Mutating a nanobody against ribosome-binding factor A

The target is ribosome-binding factor A from an unclassified Candidatus Omnitrophota bacterium.

Target sequence: MATDKRCLRVAEFIRQEAAQVLQRLDNPDNQFFTITRVKVKKDLKSAIIYFSVLGGEEEKNETLSYLEEVSSYLRREIGKGMHIRYIPELYFRFDPSIEGSARIAELLKMAKK

Starting nanobody, numbered sequentially along the chain: QVQLQESGGGLVQAGGSLTLSCAVSGLSSLNIVMGWFRQAPGKEREFVAAIRVITGKTYYTDSVKGRFTISRDNAKNTVFLQMNSLKPEDTAVYYCAAINSVRGSEAFKEERYQYWGQGTQVTVSS

In silico complex, binder last:
């Protein structure tokens, strides 16, 4: 079992690398999602990558489907920069807290008319 | 600019095989979906198969599953459609097409494809 400090370091590395890899895959259709945070389990065998979207349920489902489709590619690219024996399996979850924050910022912008 | 050029069409007897190729140039994004569509005389153009170039994920219309195989070369500049067990109803002009999209659902949607080849005729005789 890894220490909490080591899990946080691995999580931050995965977050940064995943964001960079996904940015390189960016297309003219514009990215409507972003990676928000990563949690790595104490055994370092799995990581949960959280994401947020601009939009509703359709965008959430399309983003989840896309991230799952590119998961193996993403894991291989992240692994190129890691110096550990096993790269964590990647799982994806929607992060609802960021959706609310973006909505609040939008409402505050409108109030300053 | 992205340019698509089909080749490999021709006349073949029913039960035969044919391989179509699509040469791709100007591809700047790794997140391209390449598709094949076909249009039979007097009919609407219909989806046949597609592949996401970076991942190799494939998509097929039901009528070609088990008979057609879409693939790409390792250099990602040529997409192939291997057509086996051909039937007269497979007779059509076959078009290669491409779309820049993260959305897998768009692979099936003709109206979303941004780039198109000129088409190659496939004729299956009985």
């Amino acid at each position: 079992m890894a220490t909490d400090k080591r899990c946080l370091r691995v999580a931050e590395f995965i977050r940064q690398e995943a964001a960079q890899v996904l940015q390189r895959l960016d297309n003219p259709d514009n990215q409507f999602f972003t990676i928000t945070r990563v949690k790595v389990k104490k055994d370092l065998k799995s990581a949960i990558i959280y994401f947020s979207v601009l939009g509703g349920e359709e965008e959430k489902n399309e983003t989840l489907s896309y991230l799952e489709e590119v998961s193996s590619y993403l894991r291989r690219e992240i692994g190129k920069g890691m110096h550990i024996r096993y790269i964590p399996e990647l799982y994806f979850r929607f992060d609802p807290s960021i959706e609310g924050s973006a909505r609040i910022a939008e409402l505050l912008k409108m109030a300053k008319k | 600019q992205v340019q698509l050029q089909e080749s490999g069409g021709g006349l073949v007897q029913a039960g035969g095989s044919l391989t179509l190729s699509c040469a791709v140039s100007g591809l700047s994004s790794l997140n391209i979906v390449m598709g094949w569509f076909r249009q039979a005389p007097g009919k609407e153009r219909e989806f046949v198969a597609a592949i996401r170039v970076i991942t190799g994920k494939t998509y097929y219309t039901d009528s070609v599953k088990g008979r057609f195989t879409i693939s790409r070369d390792n250099a990602k500049n040529t997409v192939f459609l291997q057509m086996n067990s051909l039937k007269p109803e497979d007779t059509a002009v076959y078009y290669c097409a491409a779309i820049n999209s993260v959305r897998g659902s768009e692979a099936f949607k003709e109206e979303r494809y941004q780039y198109w080849g000129q088409g190659t005729q496939v004729t299956v005789s009985s």

All structures and binding effects described here come from computation, not experiment.

The first mutant, Gly104→Pro in the nanobody's CDR3, is predicted to bind much more tightly and becomes the working design. Glycine only grazes target Glu62, whereas the proline ring rests against target Ser65 and Tyr66. Binder Arg103 loses its packing with target Glu62, but the backbone of binder Ser105 gains a hydrogen bond to it. Proline probably both fills space beside the target helix and stiffens the loop.

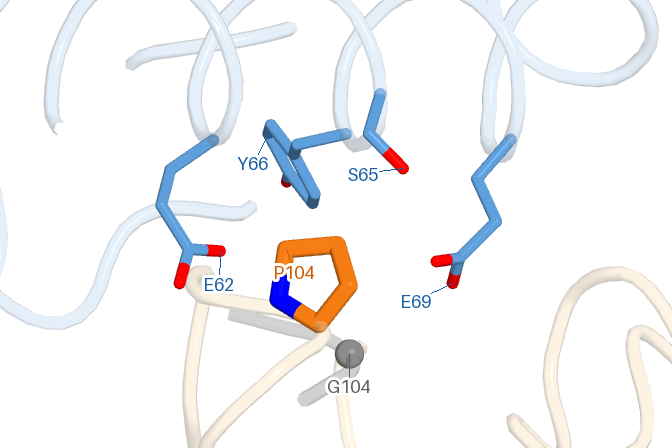
Gly104→Pro beside target Glu62, Ser65, Tyr66 and Glu69, with the old residue gray, the new one orange and the target blue. Only one of the repeated predictions is pictured each time, with dashes for its possible hydrogen bonds; the text counts only contacts that most of the models share.

Val102→Ile, also in CDR3, leaves the modelled interface about as good as before. Both side chains meet target Asp26 and Tyr66, and isoleucine trades target Asn30 for Phe32 and Phe33. The extra nonpolar contact brings no clear benefit, so valine stays.

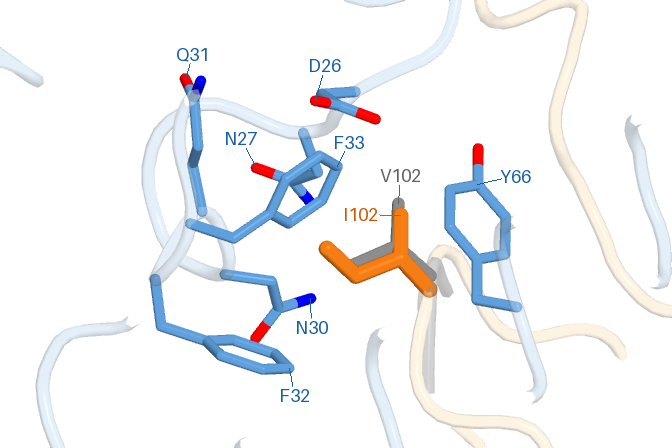
Val102→Ile near target Asp26, Asn30, Phe32, Phe33 and Tyr66.

With Val102→Ile + Ser105→Asp, the design ranks far lower, and no reliable binding arrangement emerges. Isoleucine alone is tolerated, which points to the aspartate or the combination. Binder Ser105 hydrogen-bonds to target Glu62, and an aspartate would put one negative charge beside another.

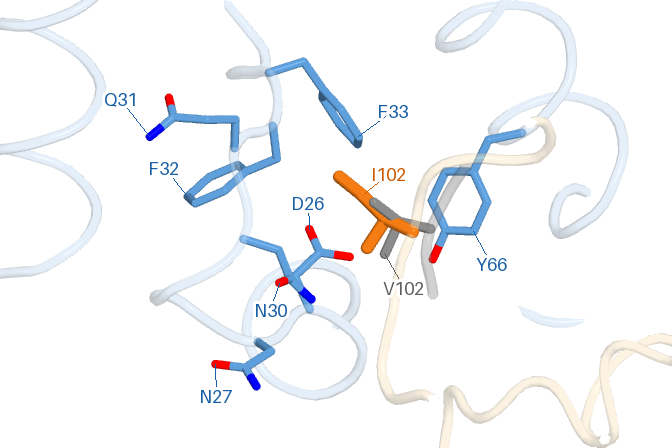
The Val102→Ile mutation of this pair, with target Asp26, Phe32, Phe33 and Tyr66.

Arg52→Gln, in CDR2, is predicted to bind much worse. The arginine lies against target Tyr66 and Glu69 and forms a salt bridge with the latter. Glutamine is shorter and neutral, so it cannot make that bridge, and the mutant's position on the target becomes uncertain.

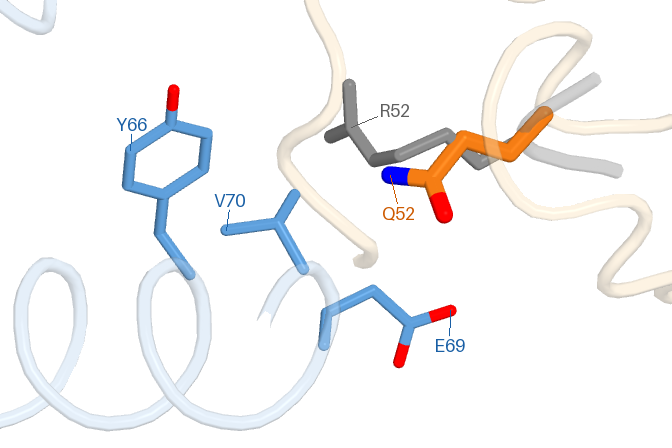
Arg52→Gln with target Tyr66, Glu69 and Val70.

The Tyr59→Phe mutant ranks about level with the working design and is not adopted. Removing the hydroxyl costs a hydrogen bond to target Glu69, but binder Thr55 picks one up, and binder Asn100 gains contacts with target Asn27 and Asn30. These may offset the loss.

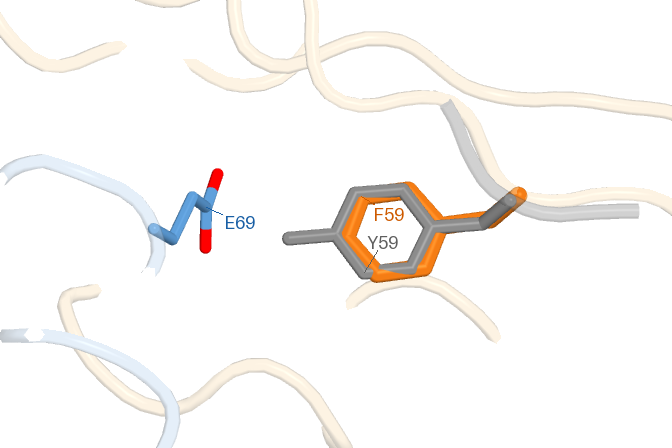
Tyr59→Phe next to target Glu69.

The modelled interface deteriorates sharply with Arg52→His, which yields no dependable placement. Histidine is mostly uncharged at neutral pH, and its ring probably cannot reach target Glu69 while covering Tyr66 as arginine does.

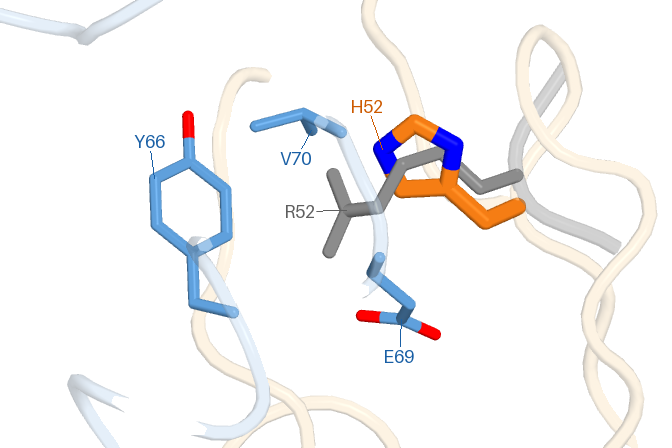
Arg52→His with target Tyr66, Glu69 and Val70.

Ile54→Leu makes little difference to predicted binding, and isoleucine is retained. Either side chain at this CDR2 position nestles against target Leu25 and Tyr73. This nonpolar patch seems to accept both shapes of an equally sized aliphatic group.

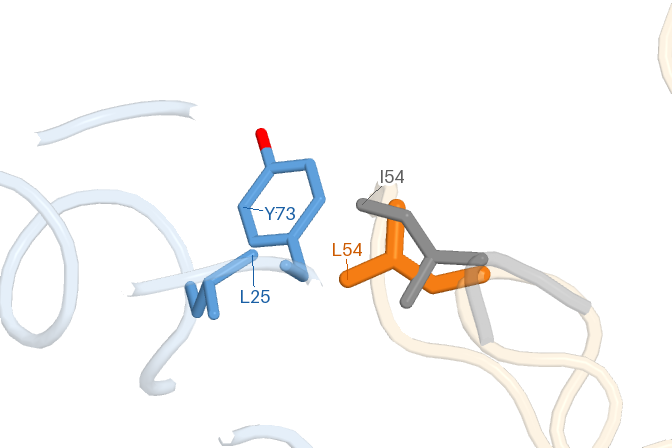
Ile54→Leu beside target Leu25 and Tyr73.

Arg52→Lys ranks far lower, again without a trustworthy arrangement of the two proteins. Lysine preserves the positive charge, so charge alone appears insufficient. Arginine's longer reach and flat guanidinium group may be what let it engage target Glu69 and Tyr66 together.

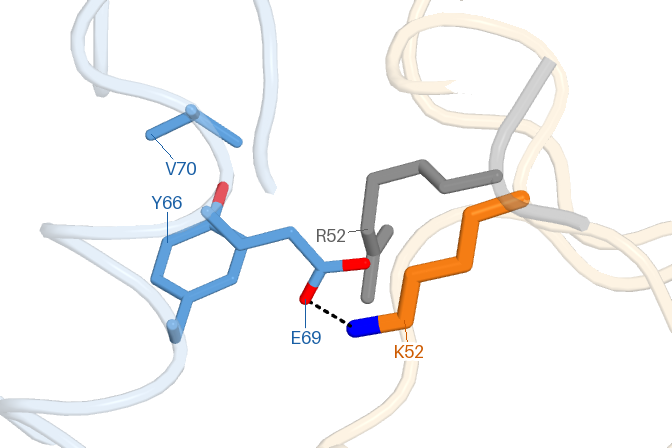
Arg52→Lys with target Tyr66, Glu69 and Val70.

With Ser101→Thr in CDR3, the modelled interface improves, and this mutant becomes the working design. Serine only brushes target Asn30, and threonine has no consistent partner on the target, so their own contacts do not explain the gain. Neighboring binder Val102 now reaches target Phe33, suggesting that the branched threonine helps shape the loop.

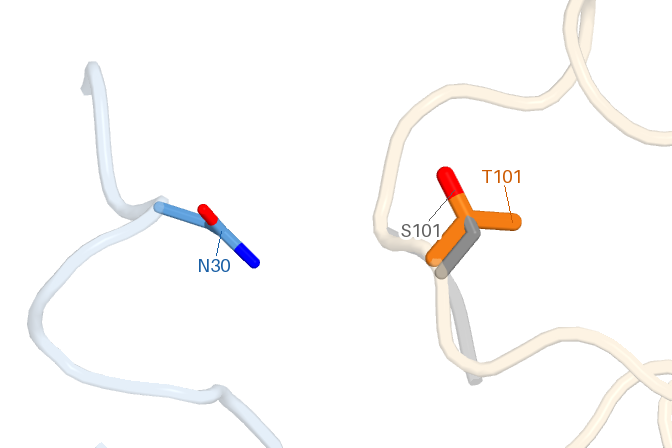
Ser101→Thr near target Asn30.

Ile54→Val + Val102→Ile is predicted to bind more weakly and is set aside. The new Val54 still meets target Leu25 and Tyr73, and Ile102 adds target Phe32, while binder Pro104 loses touch with target Glu62. The smaller valine may fill its patch less well, but neither mutation is tested alone in this background, so the cause remains open.

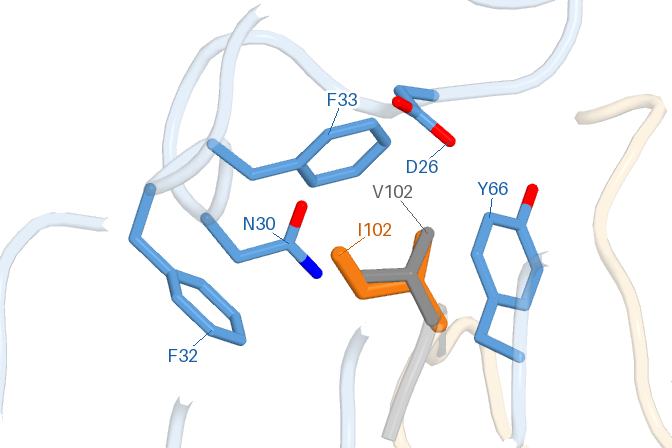
The Val102→Ile mutation of this pair, with target Asp26, Asn30, Phe32, Phe33 and Tyr66.

The CDR3 mutant Arg103→Tyr ranks far below the working design. Arginine lies against target Phe32 and Glu62, whereas tyrosine keeps only Glu62. Binder Val102 also parts from target Phe33, and binder Pro104 from target Glu62. In this sequence context, the ring seems to unsettle the surrounding loop.

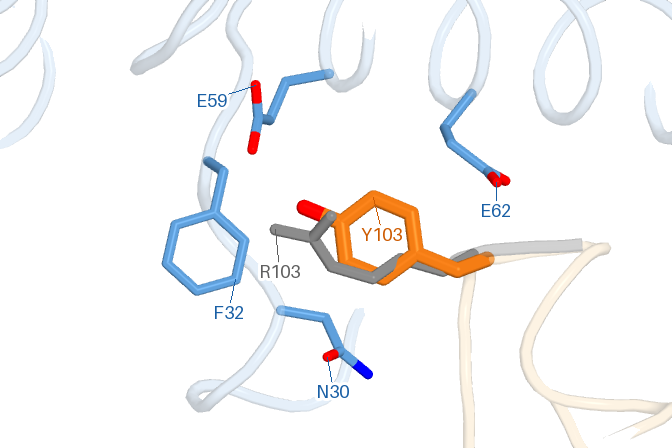
Arg103→Tyr among target Asn30, Phe32, Glu59 and Glu62.

Ser105→Arg is predicted to bind much more weakly. Arginine forms salt bridges with target Glu58 and Glu62, but serine's hydrogen bonds to Glu62, including the one from the backbone, disappear. Binder Val102 loses target Phe33 as well. Complementary charge apparently cannot replace the close fit of a small residue here.

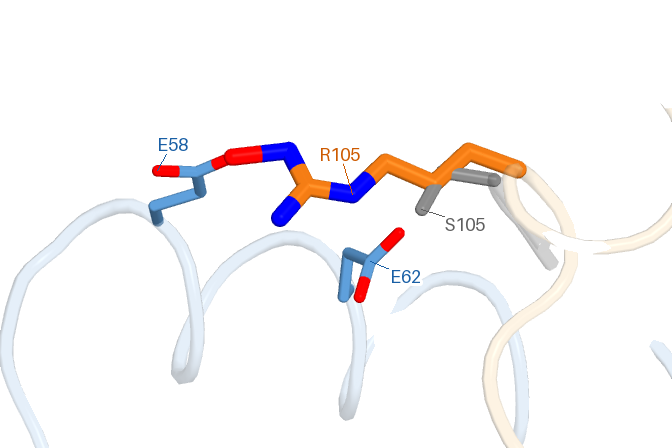
Ser105→Arg beside target Glu58 and Glu62.

For Ile54→Tyr, the modelled interface deteriorates greatly, and the nanobody cannot be placed with any certainty. The patch formed by target Leu25 and Tyr73 accommodates isoleucine or leucine, but a long, rigid ring with a polar tip may be too much for it.

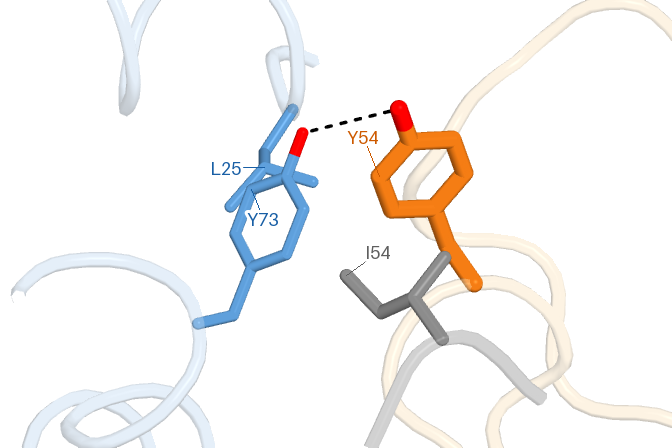
Ile54→Tyr beside target Leu25 and Tyr73.

Arg103→Tyr + Glu106→Tyr is predicted to bind better, and both mutations enter the working design. Tyr103 gives up arginine's contact with target Phe32 but spans target Gln31, Glu59 and Glu62. Tyr106 only skims target Gln31, where glutamate had no lasting contact. In CDR1, binder Leu30 gains packing with target Leu25, and binder Asn31 gains a hydrogen bond to target Asn27 and packing with Tyr66. Binder Arg52 loses its packing with target Glu69 but keeps the salt bridge, and binder Val102 leaves target Asp26.

Because Arg103→Tyr alone ranks far lower on the same background, the mutation at 106 changes the result. It may reseat the loop or remove an unfavorable negative charge near an acidic surface. Whether it would help without Tyr103 is untested.

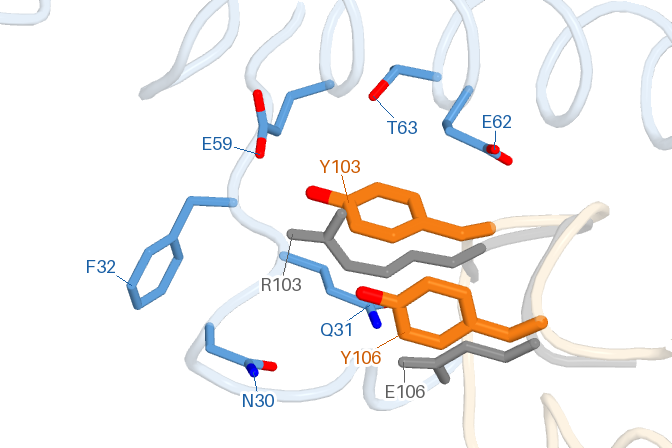
Arg103→Tyr + Glu106→Tyr near target Gln31, Phe32, Glu59 and Glu62.

Lys57→Asn, in CDR2, ranks far lower. Both residues touch target Glu69, but asparagine removes a positive charge from beside that carboxylate. More distant hydrogen bonds also vanish, from binder Asn31 to target Asn27, binder Asn100 to the backbone of target Asp26, and binder Thr101 to target Gln31. Lysine may help set the orientation of the whole nanobody.

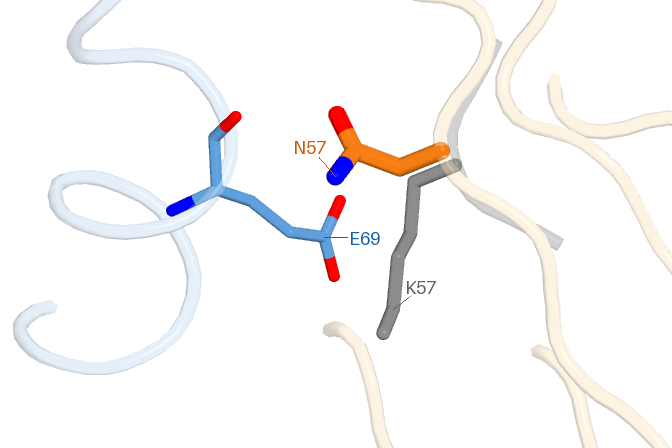
Lys57→Asn next to target Glu69.

The mutant Arg52→Thr + Tyr103→Phe is predicted to bind far worse and has no well-defined position on the target. Threonine cannot form the salt bridge to target Glu69, and phenylalanine lacks tyrosine's hydroxyl in the polar surroundings of target Gln31, Glu59 and Glu62. The other replacements of Arg52 make threonine the likelier cause, although the two effects cannot be separated.

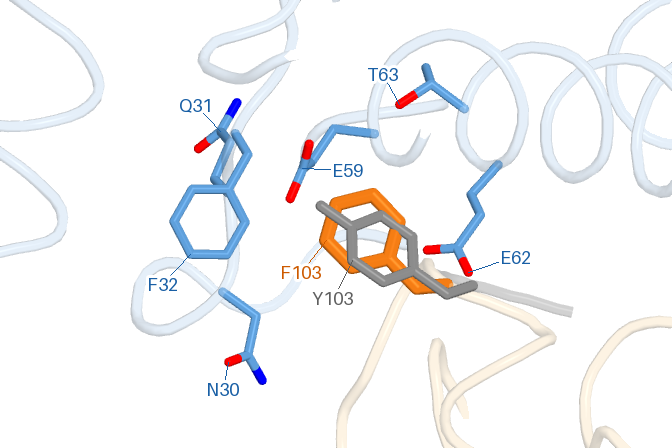
The Tyr103→Phe mutation of this pair, with target Gln31, Phe32, Glu59 and Glu62.

With Ser105→Asn, the modelled interface deteriorates markedly. Asparagine keeps the backbone and side-chain hydrogen bonds to target Glu62 and even adds packing, so the local contacts do not account for the drop. However, binder Asn31 and Asn100 lose their hydrogen bonds to target Asn27 and Asp26, respectively. As with arginine and perhaps aspartate, a residue larger than serine may shift the loop.

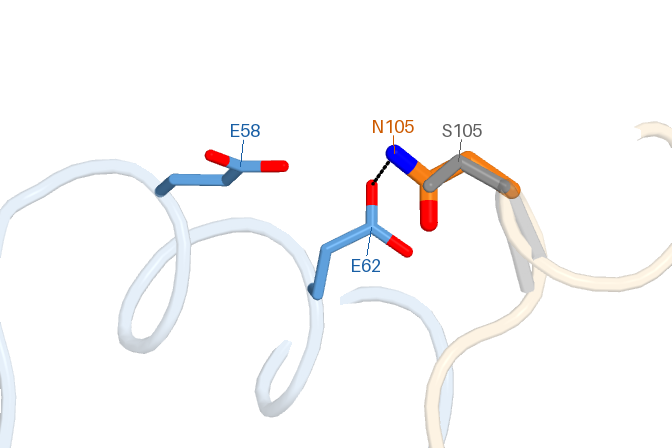
Ser105→Asn beside target Glu58 and Glu62.

Ser29→Glu, in CDR1, is predicted to bind much more weakly, so serine stays. Serine lightly touches target Leu25 and Asp26, while glutamate finds no stable partner. Binder Thr101 and Val102 gain hydrogen bonds to target Asp29, but binder Leu30, Asn31 and Asn100 lose contacts with target Leu25, Asn27 and Asp26, respectively. Repulsion from Asp26 could explain this rearrangement.

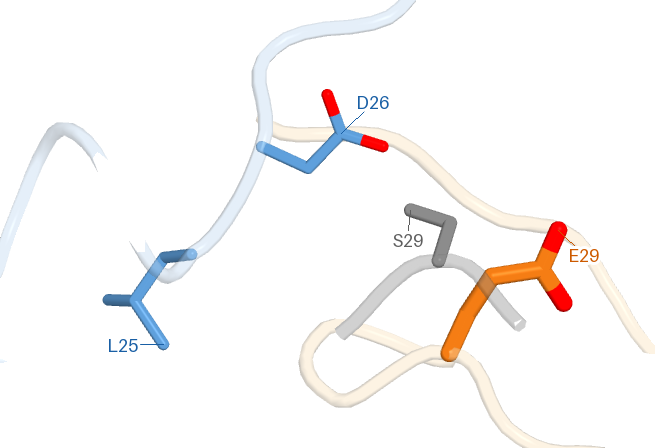
Ser29→Glu near target Leu25 and Asp26.

The best design overall carries Ser101→Thr + Arg103→Tyr + Gly104→Pro + Glu106→Tyr, all in CDR3. It is predicted to bind much more tightly than the starting nanobody, and its interface is modelled with confidence.

Final nanobody: QVQLQESGGGLVQAGGSLTLSCAVSGLSSLNIVMGWFRQAPGKEREFVAAIRVITGKTYYTDSVKGRFTISRDNAKNTVFLQMNSLKPEDTAVYYCAAINTVYPSYAFKEERYQYWGQGTQVTVSS

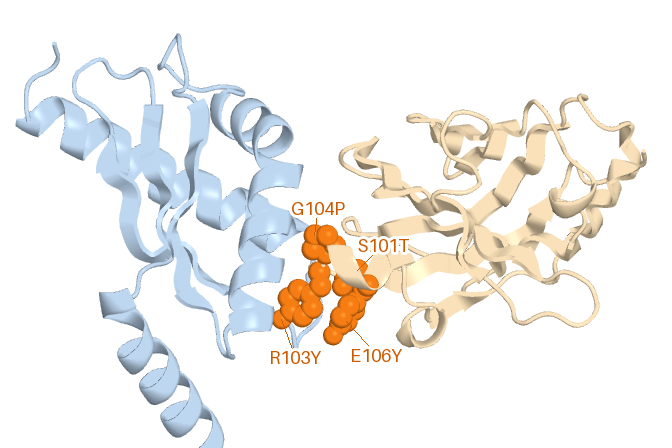
The final complex, with the target pale blue, the nanobody pale orange and the side chains that differ from the start as orange spheres.

Against this target, the predictions favor a binder that follows the helix from Glu62 to Tyr73 while holding the stretch from Leu25 to Phe33. In CDR2, they favor Arg52 to engage target Tyr66 and Glu69, with positively charged Lys57 beside the same glutamate. Binder position 54 suits a medium aliphatic residue, isoleucine or leucine, against target Tyr73, while the hydroxyl of binder Tyr59 appears dispensable.

In CDR3, the predictions favor Pro104 against target Ser65 and Tyr66, and the small Ser105 hydrogen-bonded to target Glu62. Binder position 102 takes a branched nonpolar residue near target Phe33 and Tyr66, with no evident need for more than valine. Binder Thr101 and Asn100 supply hydrogen bonds to target Gln31 and the Asp26 backbone in the final model, and binder Leu30 and Asn31 help hold target Leu25 and Asn27. Tyrosine at binder position 103 is favored when paired with Tyr106.

The changes to avoid, by these predictions, are replacing binder Arg52 even with lysine, exchanging Lys57 for asparagine, enlarging Ser105, putting tyrosine at position 54, and placing an acidic residue at position 29 beside target Asp26. A new contact or salt bridge offers little if it costs the fit of the surrounding loops.